User: A phenylalanine sits on a loop at the very start of my target, beside a helical face mixing leucines with charged residues. The target is a hemerythrin family protein from Ferrovibrio, possibly just one domain of it, and the binder is an 81-residue minibinder.

Target: MFTLTASMMTGIPQIDAEHRELVEIINTLAEAERHLRSEDAAAALERFRQELESHFQREEAHLESIRFPGLAAHGEHHVKTLDRLQMIRADSAAQTERPGGVATICFDELLRVVLKQDLEVVNWMADGNLRRK

Starting binder: GPEALEALMPTEAEPKSLLENAPVNGIRLQERKARVWIDAFKQMIAMETNPKDKAHYKRLLKRAQKQLKGFQKRRKELEAQ

Modelled complex:
């Protein structure tokens, strides 16, 4: 079972709640894979992709509202992430022969979002608060 | 697998450059990332059944722990200035 640890929390309540929902979908996917329920696994993967897309849209709106300077780069990473998930959906037969493989990929993608994107935003906001002009 | 997360980590050479050159804000970010790496690799080790991948995650865990210690020390040095 995949978990969000304290280190993975952004401290932004809406973002952290959405990450928890995404992890719940990942664990549903992992359970379906473990029991070889391929239709349930495919449905969970599509739900993960849809919820992640919605999460990205809300995040981008927030980043725009605070004038985050890296918004364009975030959008590019979001598109690449969604494309990778769509390619996995297209190749689902090749993925179903490895237990837990798709769920692990989805968790890796969520970690990528945290490490490459969300922590950088949080750090930028904290740095701006420390720098007084 | 382990290769996907490994690709996101600093290379073994990057921490030296960061320790020498980055401002304290960059060090704080790397410290936070190292904690995520440690927690992620611990989870992957606990769940992984393939011995080769499990051993690979264990090596990445040790690397992340070493990076954390280096960044923590450097952060404290910069904050003391």
């Amino acid at each position: 079972m995949f978990t969000l640890t304290a280190s993975m929390m952004t401290g932004i309540p809406q973002i952290d709640a959405e990450h928890r929902e995404l992890v719940e979908i990942i664990n549903t996917l992992a359970e379906a894979e473990r029991h070889l329920r391929s239709e349930d696994a495919a449905a969970a993967l599509e739900r993960f992709r849809q919820e992640l897309e919605s999460h990205f849209q809300r995040e981008e709106a927030h980043l725009e509202s605070i004038r985050f300077p890296g918004l364009a780069a975030h959008g590019e990473h979001h598109v690449k992430t969604l494309d990778r998930l769509q390619m996995i959906r297209a190749d689902s037969a090749a993925q179903t022969e490895r237990p837990g493989g798709v769920a692990t990929i989805c968790f890796d993608e969520l970690l990528r979002v945290v490490l490459k994107q969300d922590l950088e935003v949080v750090n930028w906001m904290a740095d701006g608060n420390l720098r007084r002009k | 697998g382990p290769e996907a997360l490994e690709a996101l980590m600093p290379t073994e050479a990057e921490p030296k450059s960061l320790l020498e050159n980055a401002p304290v804000n960059g060090i704080r970010l790397q410290e936070r990332k190292a904690r995520v790496w440690i927690d992620a690799f611990k989870q992957m080790i606990a769940m992984e059944t393939n011995p080769k991948d499990k051993a690979h995650y264990k090596r990445l865990l040790k690397r992340a722990q070493k990076q954390l210690k280096g960044f923590q020390k450097r952060r404290k040095e910069l904050e003391a200035q």

Model: That is the target's Phe2, and the binder covers the site mainly with its third helix, helped by its first. Every structure and outcome here is a prediction, with no binding measurement behind it.

User: What does Leu5Phe + Asp53Lys do?

Model: Binder Leu5 rests on target Asp108 and Leu111, while Asp53 has no lasting contact. Predicted binding is reduced, so the starting binder remains the working design. Phe5 touches the same pair and Lys53 grazes target Pro99 and Gly100, but binder Leu8 and Ala40 each lose a contact. The ring may disturb nearby packing, though neither edit is isolated.

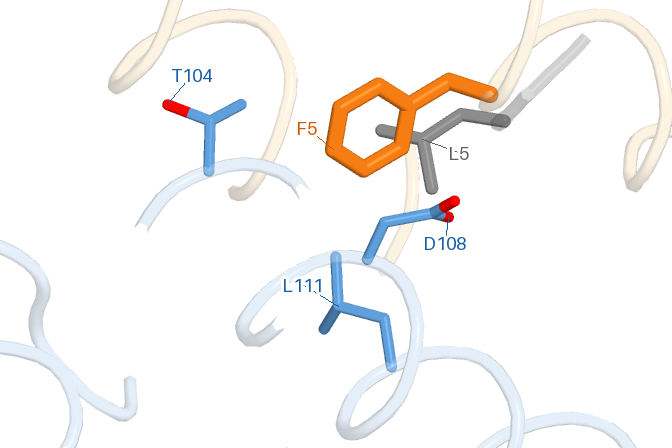
Leu5Phe by target Thr104, Asp108 and Leu111, with the old side chain gray, the new one orange and target residues blue. The close-ups each come from a single predicted structure, whose polar contacts are dashed; only those that persist from model to model count as bonds in the text.

User: And Asp39Glu?

Model: Binder Asp39 hydrogen-bonds to target Thr5 and Ser7. This mutant's predicted binding is greatly reduced. Glu39 still touches Thr5 but makes neither bond, and binder Gln43 loses a hydrogen bond to target Thr3. The charge is the same, so the extra carbon probably carries the carboxylate past the two hydroxyls.

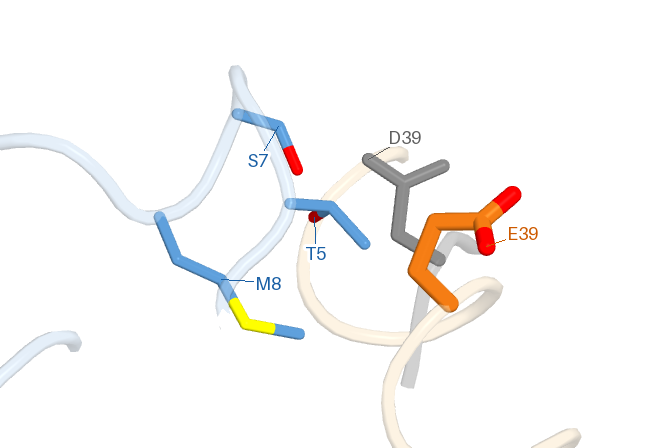
Asp39Glu near target Thr5, Ser7 and Met8.

User: What about Leu8Ala + Asn25Thr?

Model: Binder Leu8 lies against target Arg112 and Lys116; Asn25 makes a backbone hydrogen bond with target Asn123 and touches Asp127. Predicted binding is sharply reduced. Ala8 reaches only Lys116, and Thr25 merely brushes its partners. Loosening two spots at once may explain the loss.

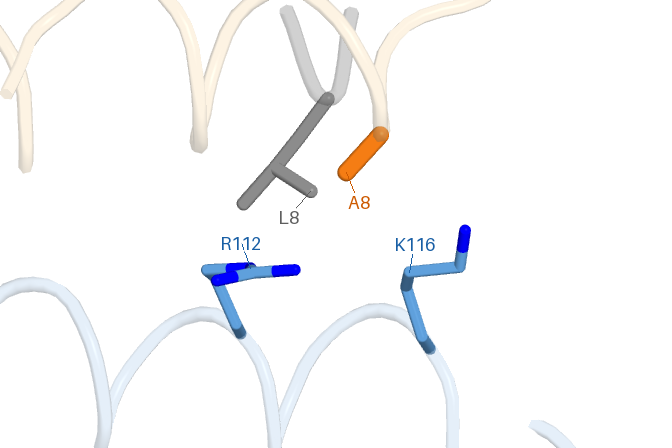
Leu8Ala beside target Arg112 and Lys116.

User: How does Met44Arg fare?

Model: Binder Met44 packs against target Phe2 and Phe107. Predicted binding is improved, and this mutant becomes the working design. Arg44 trades those contacts for a salt bridge with target Asp108, while binder Arg32 gains a hydrogen bond to target Asn123. Pairing with the acid seems worth more than the lost aromatic packing.

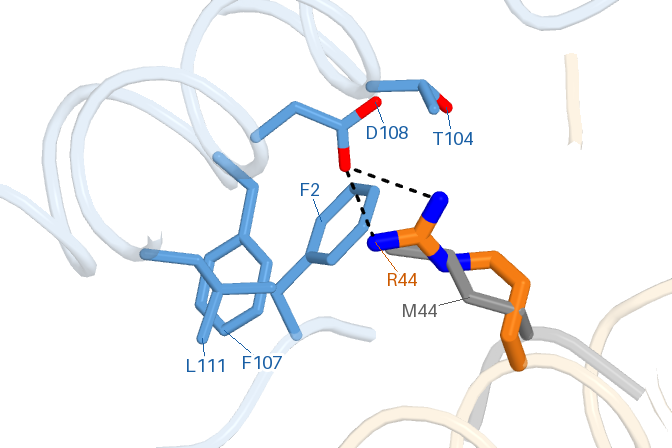
Met44Arg among target Phe2, Thr104, Phe107, Asp108 and Leu111.

User: On that background, what of Asn25Asp + Arg32Phe?

Model: Binder Asn25 meets target Asn123 and Asp127, and Arg32 bonds to Asn123. Predicted binding is essentially unchanged, so the edits are not kept. Asp25 retains the backbone bond but brings a like charge near Asp127. Phe32 packs against target Leu119 and Asn123, and binder Arg28 engages Asn123 and Asp127, perhaps compensating.

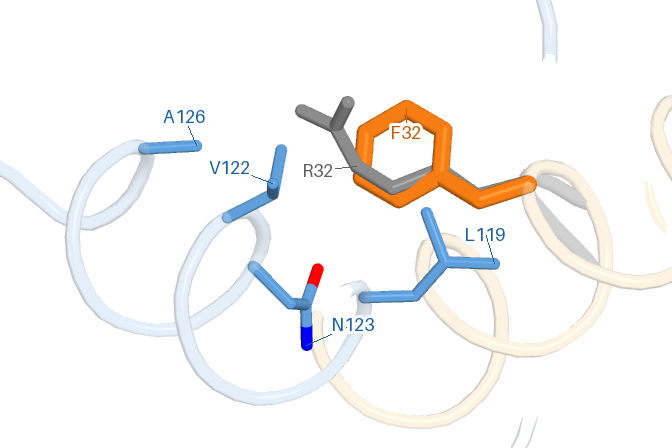
Arg32Phe near target Leu119, Val122 and Asn123.

User: And Leu8Met?

Model: In the working design, binder Leu8 touches only target Arg112. The edit leaves predicted binding about level. Met8 keeps that contact and adds target Asp108, so one flexible, oily side chain apparently substitutes for another.

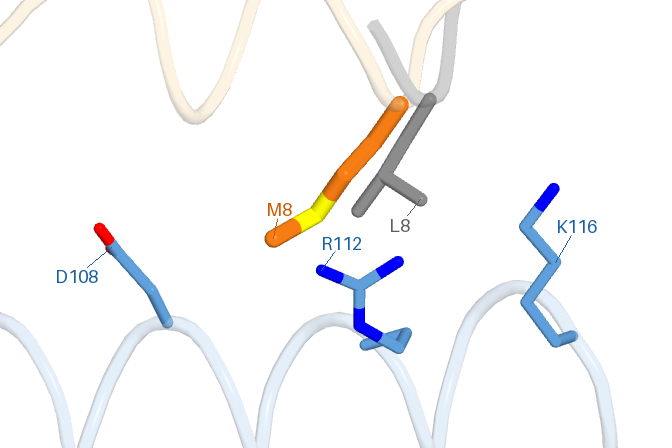
Leu8Met by target Asp108, Arg112 and Lys116.

User: What happens with Arg35Pro?

Model: Binder Arg35 just grazes target Ser7. Predicted binding is much the same. Pro35 makes a backbone hydrogen bond with Ser7, while binder Asn25 slips off target Asp127. Proline often strains a helix, but no net cost shows here.

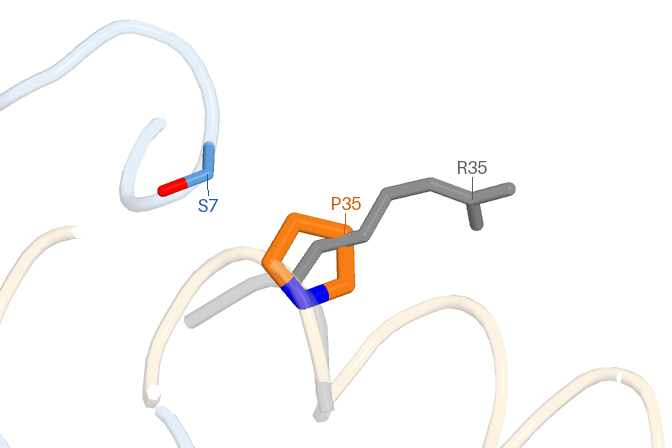
Arg35Pro next to target Ser7.

User: How about Leu8Asp + Val36Met?

Model: Binder Leu8 leans on target Arg112, and Val36 nestles against target Ser7, Met8 and Leu115. Together the edits reduce predicted binding. Asp8 forms salt bridges with target Arg112 and Lys116. Met36 leaves Ser7 and extends to target Leu111 and Val114, while binder Arg32 loses target Asn123. The longer side chain may shift the helix, though this pair alone cannot show that.

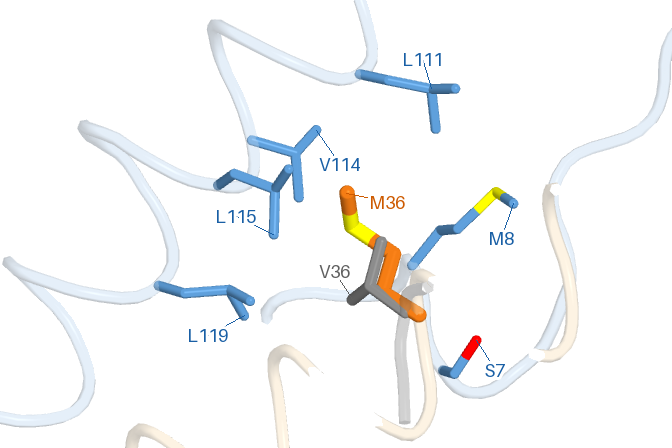
Val36Met among target Ser7, Met8, Leu111, Val114 and Leu115.

User: And Leu5Tyr + Arg28Ala?

Model: Binder Leu5 contacts target Asp108 and Leu111; Arg28 skims target Asn123, Asp127 and Leu130. Predicted binding is reduced. Tyr5 adds a hydrogen bond to Asp108, but Ala28 has no stable partner, and binder Asn25 and Arg32 lose contacts nearby. Either the bulky ring or the missing arginine could be responsible.

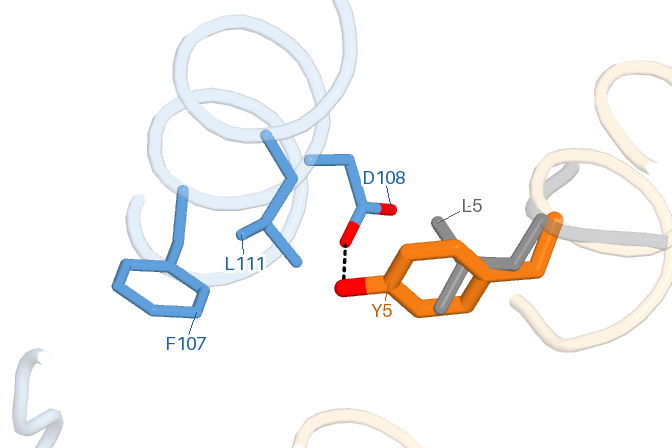
Leu5Tyr near target Phe107, Asp108 and Leu111.

User: What does Val36Thr + Asp39Met give?

Model: Binder Val36 sits against target Ser7, Met8 and Leu115, and Asp39 bonds to target Thr5 and Ser7. The result is greatly reduced predicted binding. Thr36 hydrogen-bonds to Ser7, but Met39 only rests on Thr5. Losing the aspartate's bonds is the likely cause, as with Asp39Glu, although a polar group in valine's oily niche may contribute.

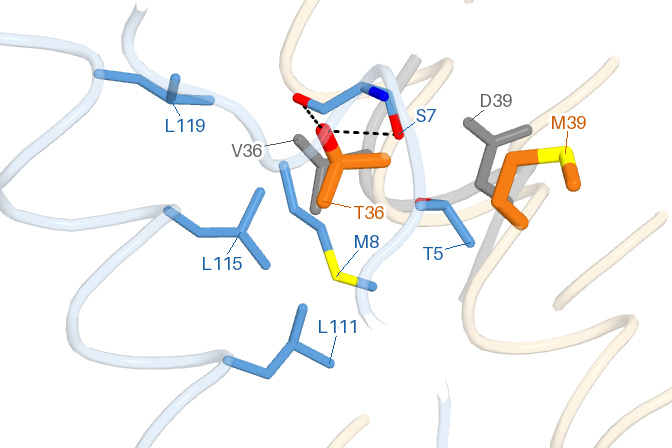
Val36Thr and Asp39Met by target Thr5, Ser7, Met8 and Leu115.

User: What about Leu5Thr + Met47Ile?

Model: Binder Leu5 covers target Asp108 and Leu111, and Met47 lies on target Phe2. For this mutant, predicted binding is reduced. Thr5 hydrogen-bonds to Asp108 but loses Leu111, Ile47 stays on Phe2, and binder Asn25 and Arg32 lose their bonds to target Asn123. The new polar contact may not repay the lost packing, but the two edits' effects cannot be separated.

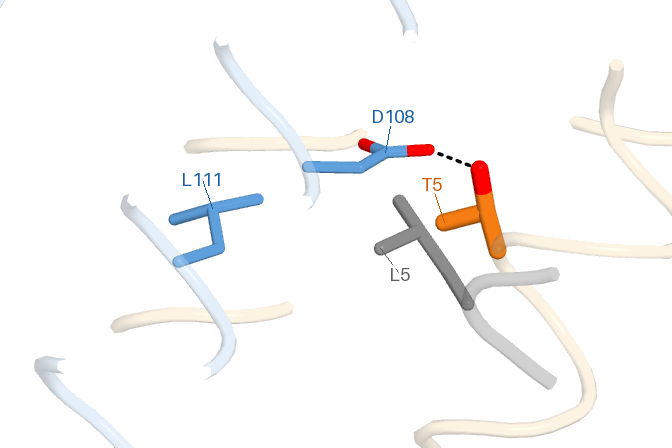
Leu5Thr beside target Asp108 and Leu111.

User: And Leu8Asp alone?

Model: It replaces the binder leucine that touches target Arg112. Predicted binding is practically unchanged. Asp8 forms salt bridges with target Arg112 and Lys116, which may only just repay the cost of shedding water. That points to Val36Met as the liability in the earlier pairing.

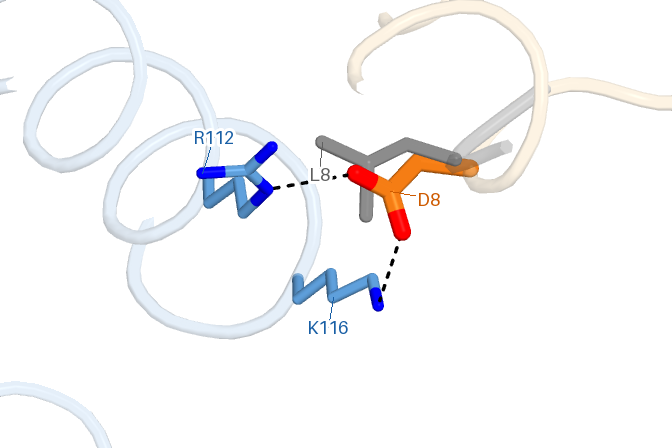
Leu8Asp facing target Arg112 and Lys116.

User: What comes of Pro15Phe + Trp37Leu?

Model: Binder Pro15 has no regular target contact, while Trp37 presses on target Leu115. Predicted binding is improved, and both edits join Met44Arg in the working design. Leu37 keeps the contact, binder Leu8 now reaches Leu115 too, and Arg32 moves from target Asn123 to Leu119. A smaller side chain may let the helices settle around Leu115. Phe15 stays clear of the target but could act through the fold, so the credit cannot be assigned.

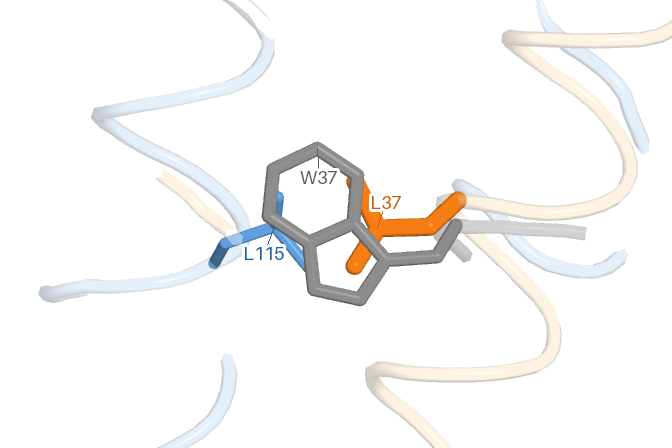
Trp37Leu against target Leu115.

User: From there, what about Val36Phe + Leu37Phe?

Model: Binder Val36 and Leu37 both touch target Leu115, with Val36 also on Ser7 and Met8. These edits reduce predicted binding. Phe37 stays on Leu115, while Phe36 leaves Ser7 and spreads to target Leu111, Val114 and Leu119. Despite the added contacts, two rings may be too bulky for a close fit.

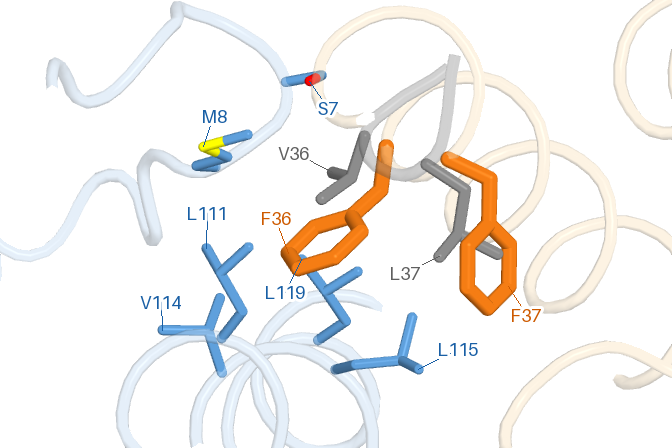
Val36Phe and Leu37Phe among target Met8, Leu111, Val114, Leu115 and Leu119.

User: And Asp39Gln + Met47Glu?

Model: Binder Asp39 bonds to target Thr5 and Ser7, and Met47 covers target Phe2. Predicted binding is steeply reduced. Gln39 loses both bonds, and Glu47 leaves Phe2, only brushing target Met1. Both probably cost something: glutamine overshoots much as glutamate does, and an acid is a poor cover for a phenyl ring.

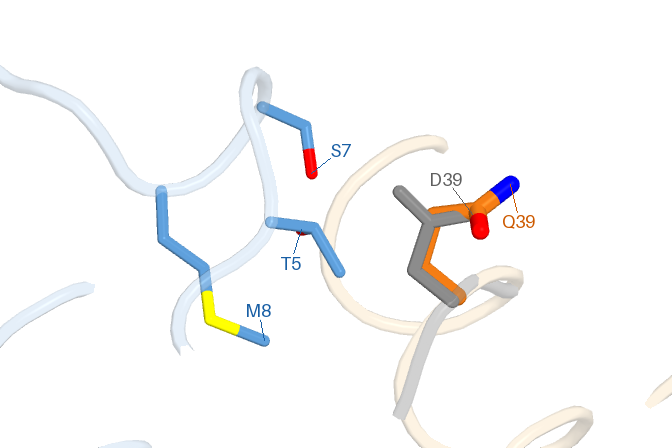
Asp39Gln near target Thr5, Ser7 and Met8.

User: What does Ser17Asp + His56Glu do?

Model: Neither binder residue is in sustained contact with the target. Predicted binding is about the same. The new acids find no partners either, which likely explains it, although binder Ala40 regains target Leu111.

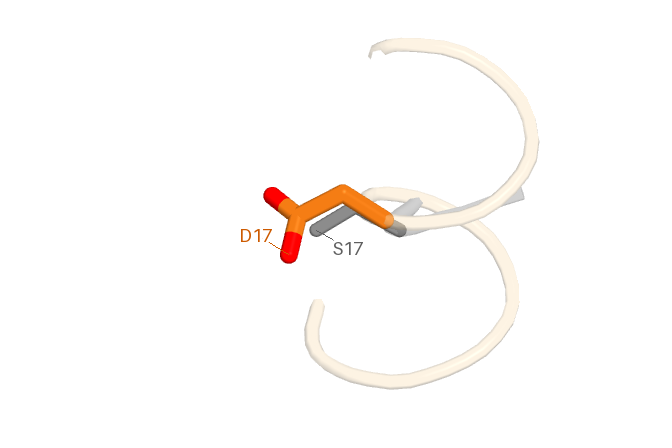
Ser17Asp, with no target residue close enough to draw.

User: And Arg35Lys?

Model: Binder Arg35 lightly brushes target Ser7. The swap leaves predicted binding effectively unchanged. Lys35 makes the same faint contact, suggesting that this side chain matters little.

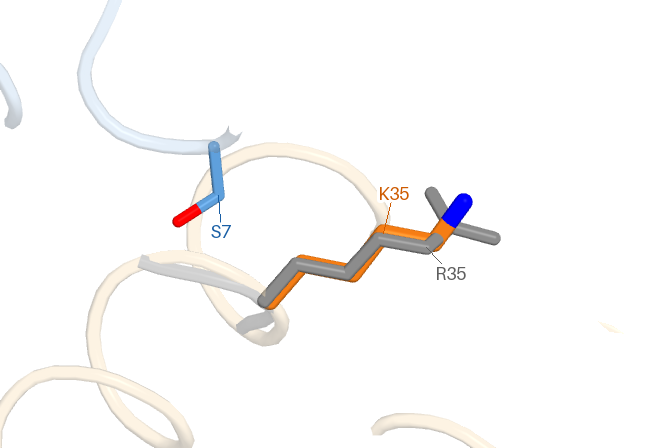
Arg35Lys beside target Ser7.

User: How does Leu5Tyr + Leu8Asp turn out?

Model: Binder Leu5 now rests on target Asp108, and Leu8 on target Arg112 and Leu115. Predicted binding is reduced. Tyr5 bonds to Asp108 and reaches target Leu111 and Leu115; Asp8 pairs with Arg112 and Lys116 but gives up Leu115. Tyrosine is the likelier culprit, though Leu8Asp was neutral only before Leu8 gained its Leu115 contact.

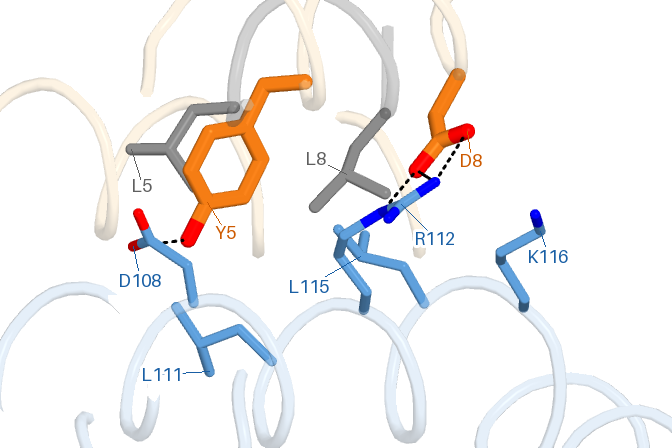
Leu5Tyr and Leu8Asp by target Asp108, Leu111, Arg112, Leu115 and Lys116.

User: What about Val36Ile?

Model: Binder Val36 fits against target Ser7, Met8 and Leu115. Predicted binding is nearly unchanged. Ile36 keeps all three contacts, so a compact branched side chain seems to suit this niche. Elsewhere, binder Arg32 gains a bond to the backbone of target Thr10, and Asn25 loses its bond with target Asn123.

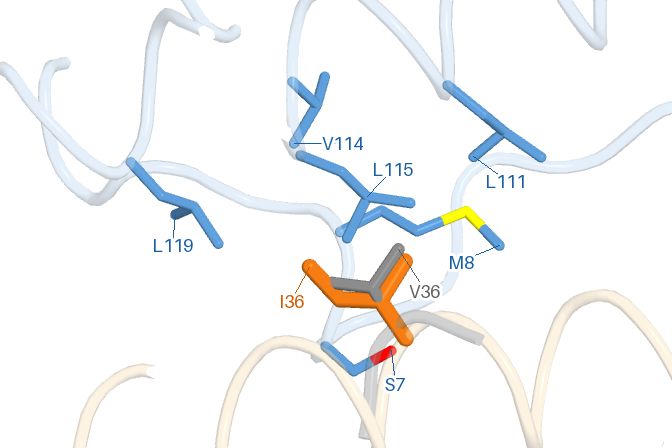
Val36Ile among target Ser7, Met8, Leu111 and Leu115.

User: Which design is best overall?

Model: The working design carrying Pro15Phe + Trp37Leu + Met44Arg. Its predicted binding is greatly improved over the start, and its interface is modelled with confidence.

Final binder: GPEALEALMPTEAEFKSLLENAPVNGIRLQERKARVLIDAFKQRIAMETNPKDKAHYKRLLKRAQKQLKGFQKRRKELEAQ

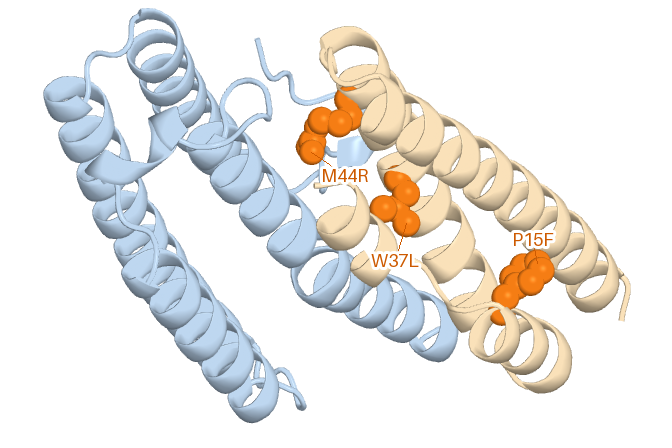
The final complex, with the target pale blue, the binder pale orange and side chains differing from the start as orange spheres.

User: So what does this target want from a binder?

Model: The predictions favor aspartate at binder position 39, bonding to target Thr5 and Ser7; every mutant replacing it does far worse. They also favor arginine at 44, paired with target Asp108.

Around target Leu115, they favor modest hydrophobic side chains: valine or isoleucine at binder position 36, and leucine at 37, though that edit is never isolated. Binder Leu5 against target Asp108 and Met47 on target Phe2 look worth keeping, on evidence from paired edits. Binder Lys33 bridges to target Glu120, Leu29 packs against target Leu119, and Gln43 bonds to the backbone of target Thr3, but none of these is varied. Binder Asn25 meets target Asn123 and Asp127, while positions 8 and 35 tolerate some variety.

The predictions argue against longer side chains at binder position 39, bulk at 36, rings or threonine at 5, and combining Leu8Ala with Asn25Thr. Extra contacts often bring no predicted gain, so preserving the close fit appears to matter more than adding to it.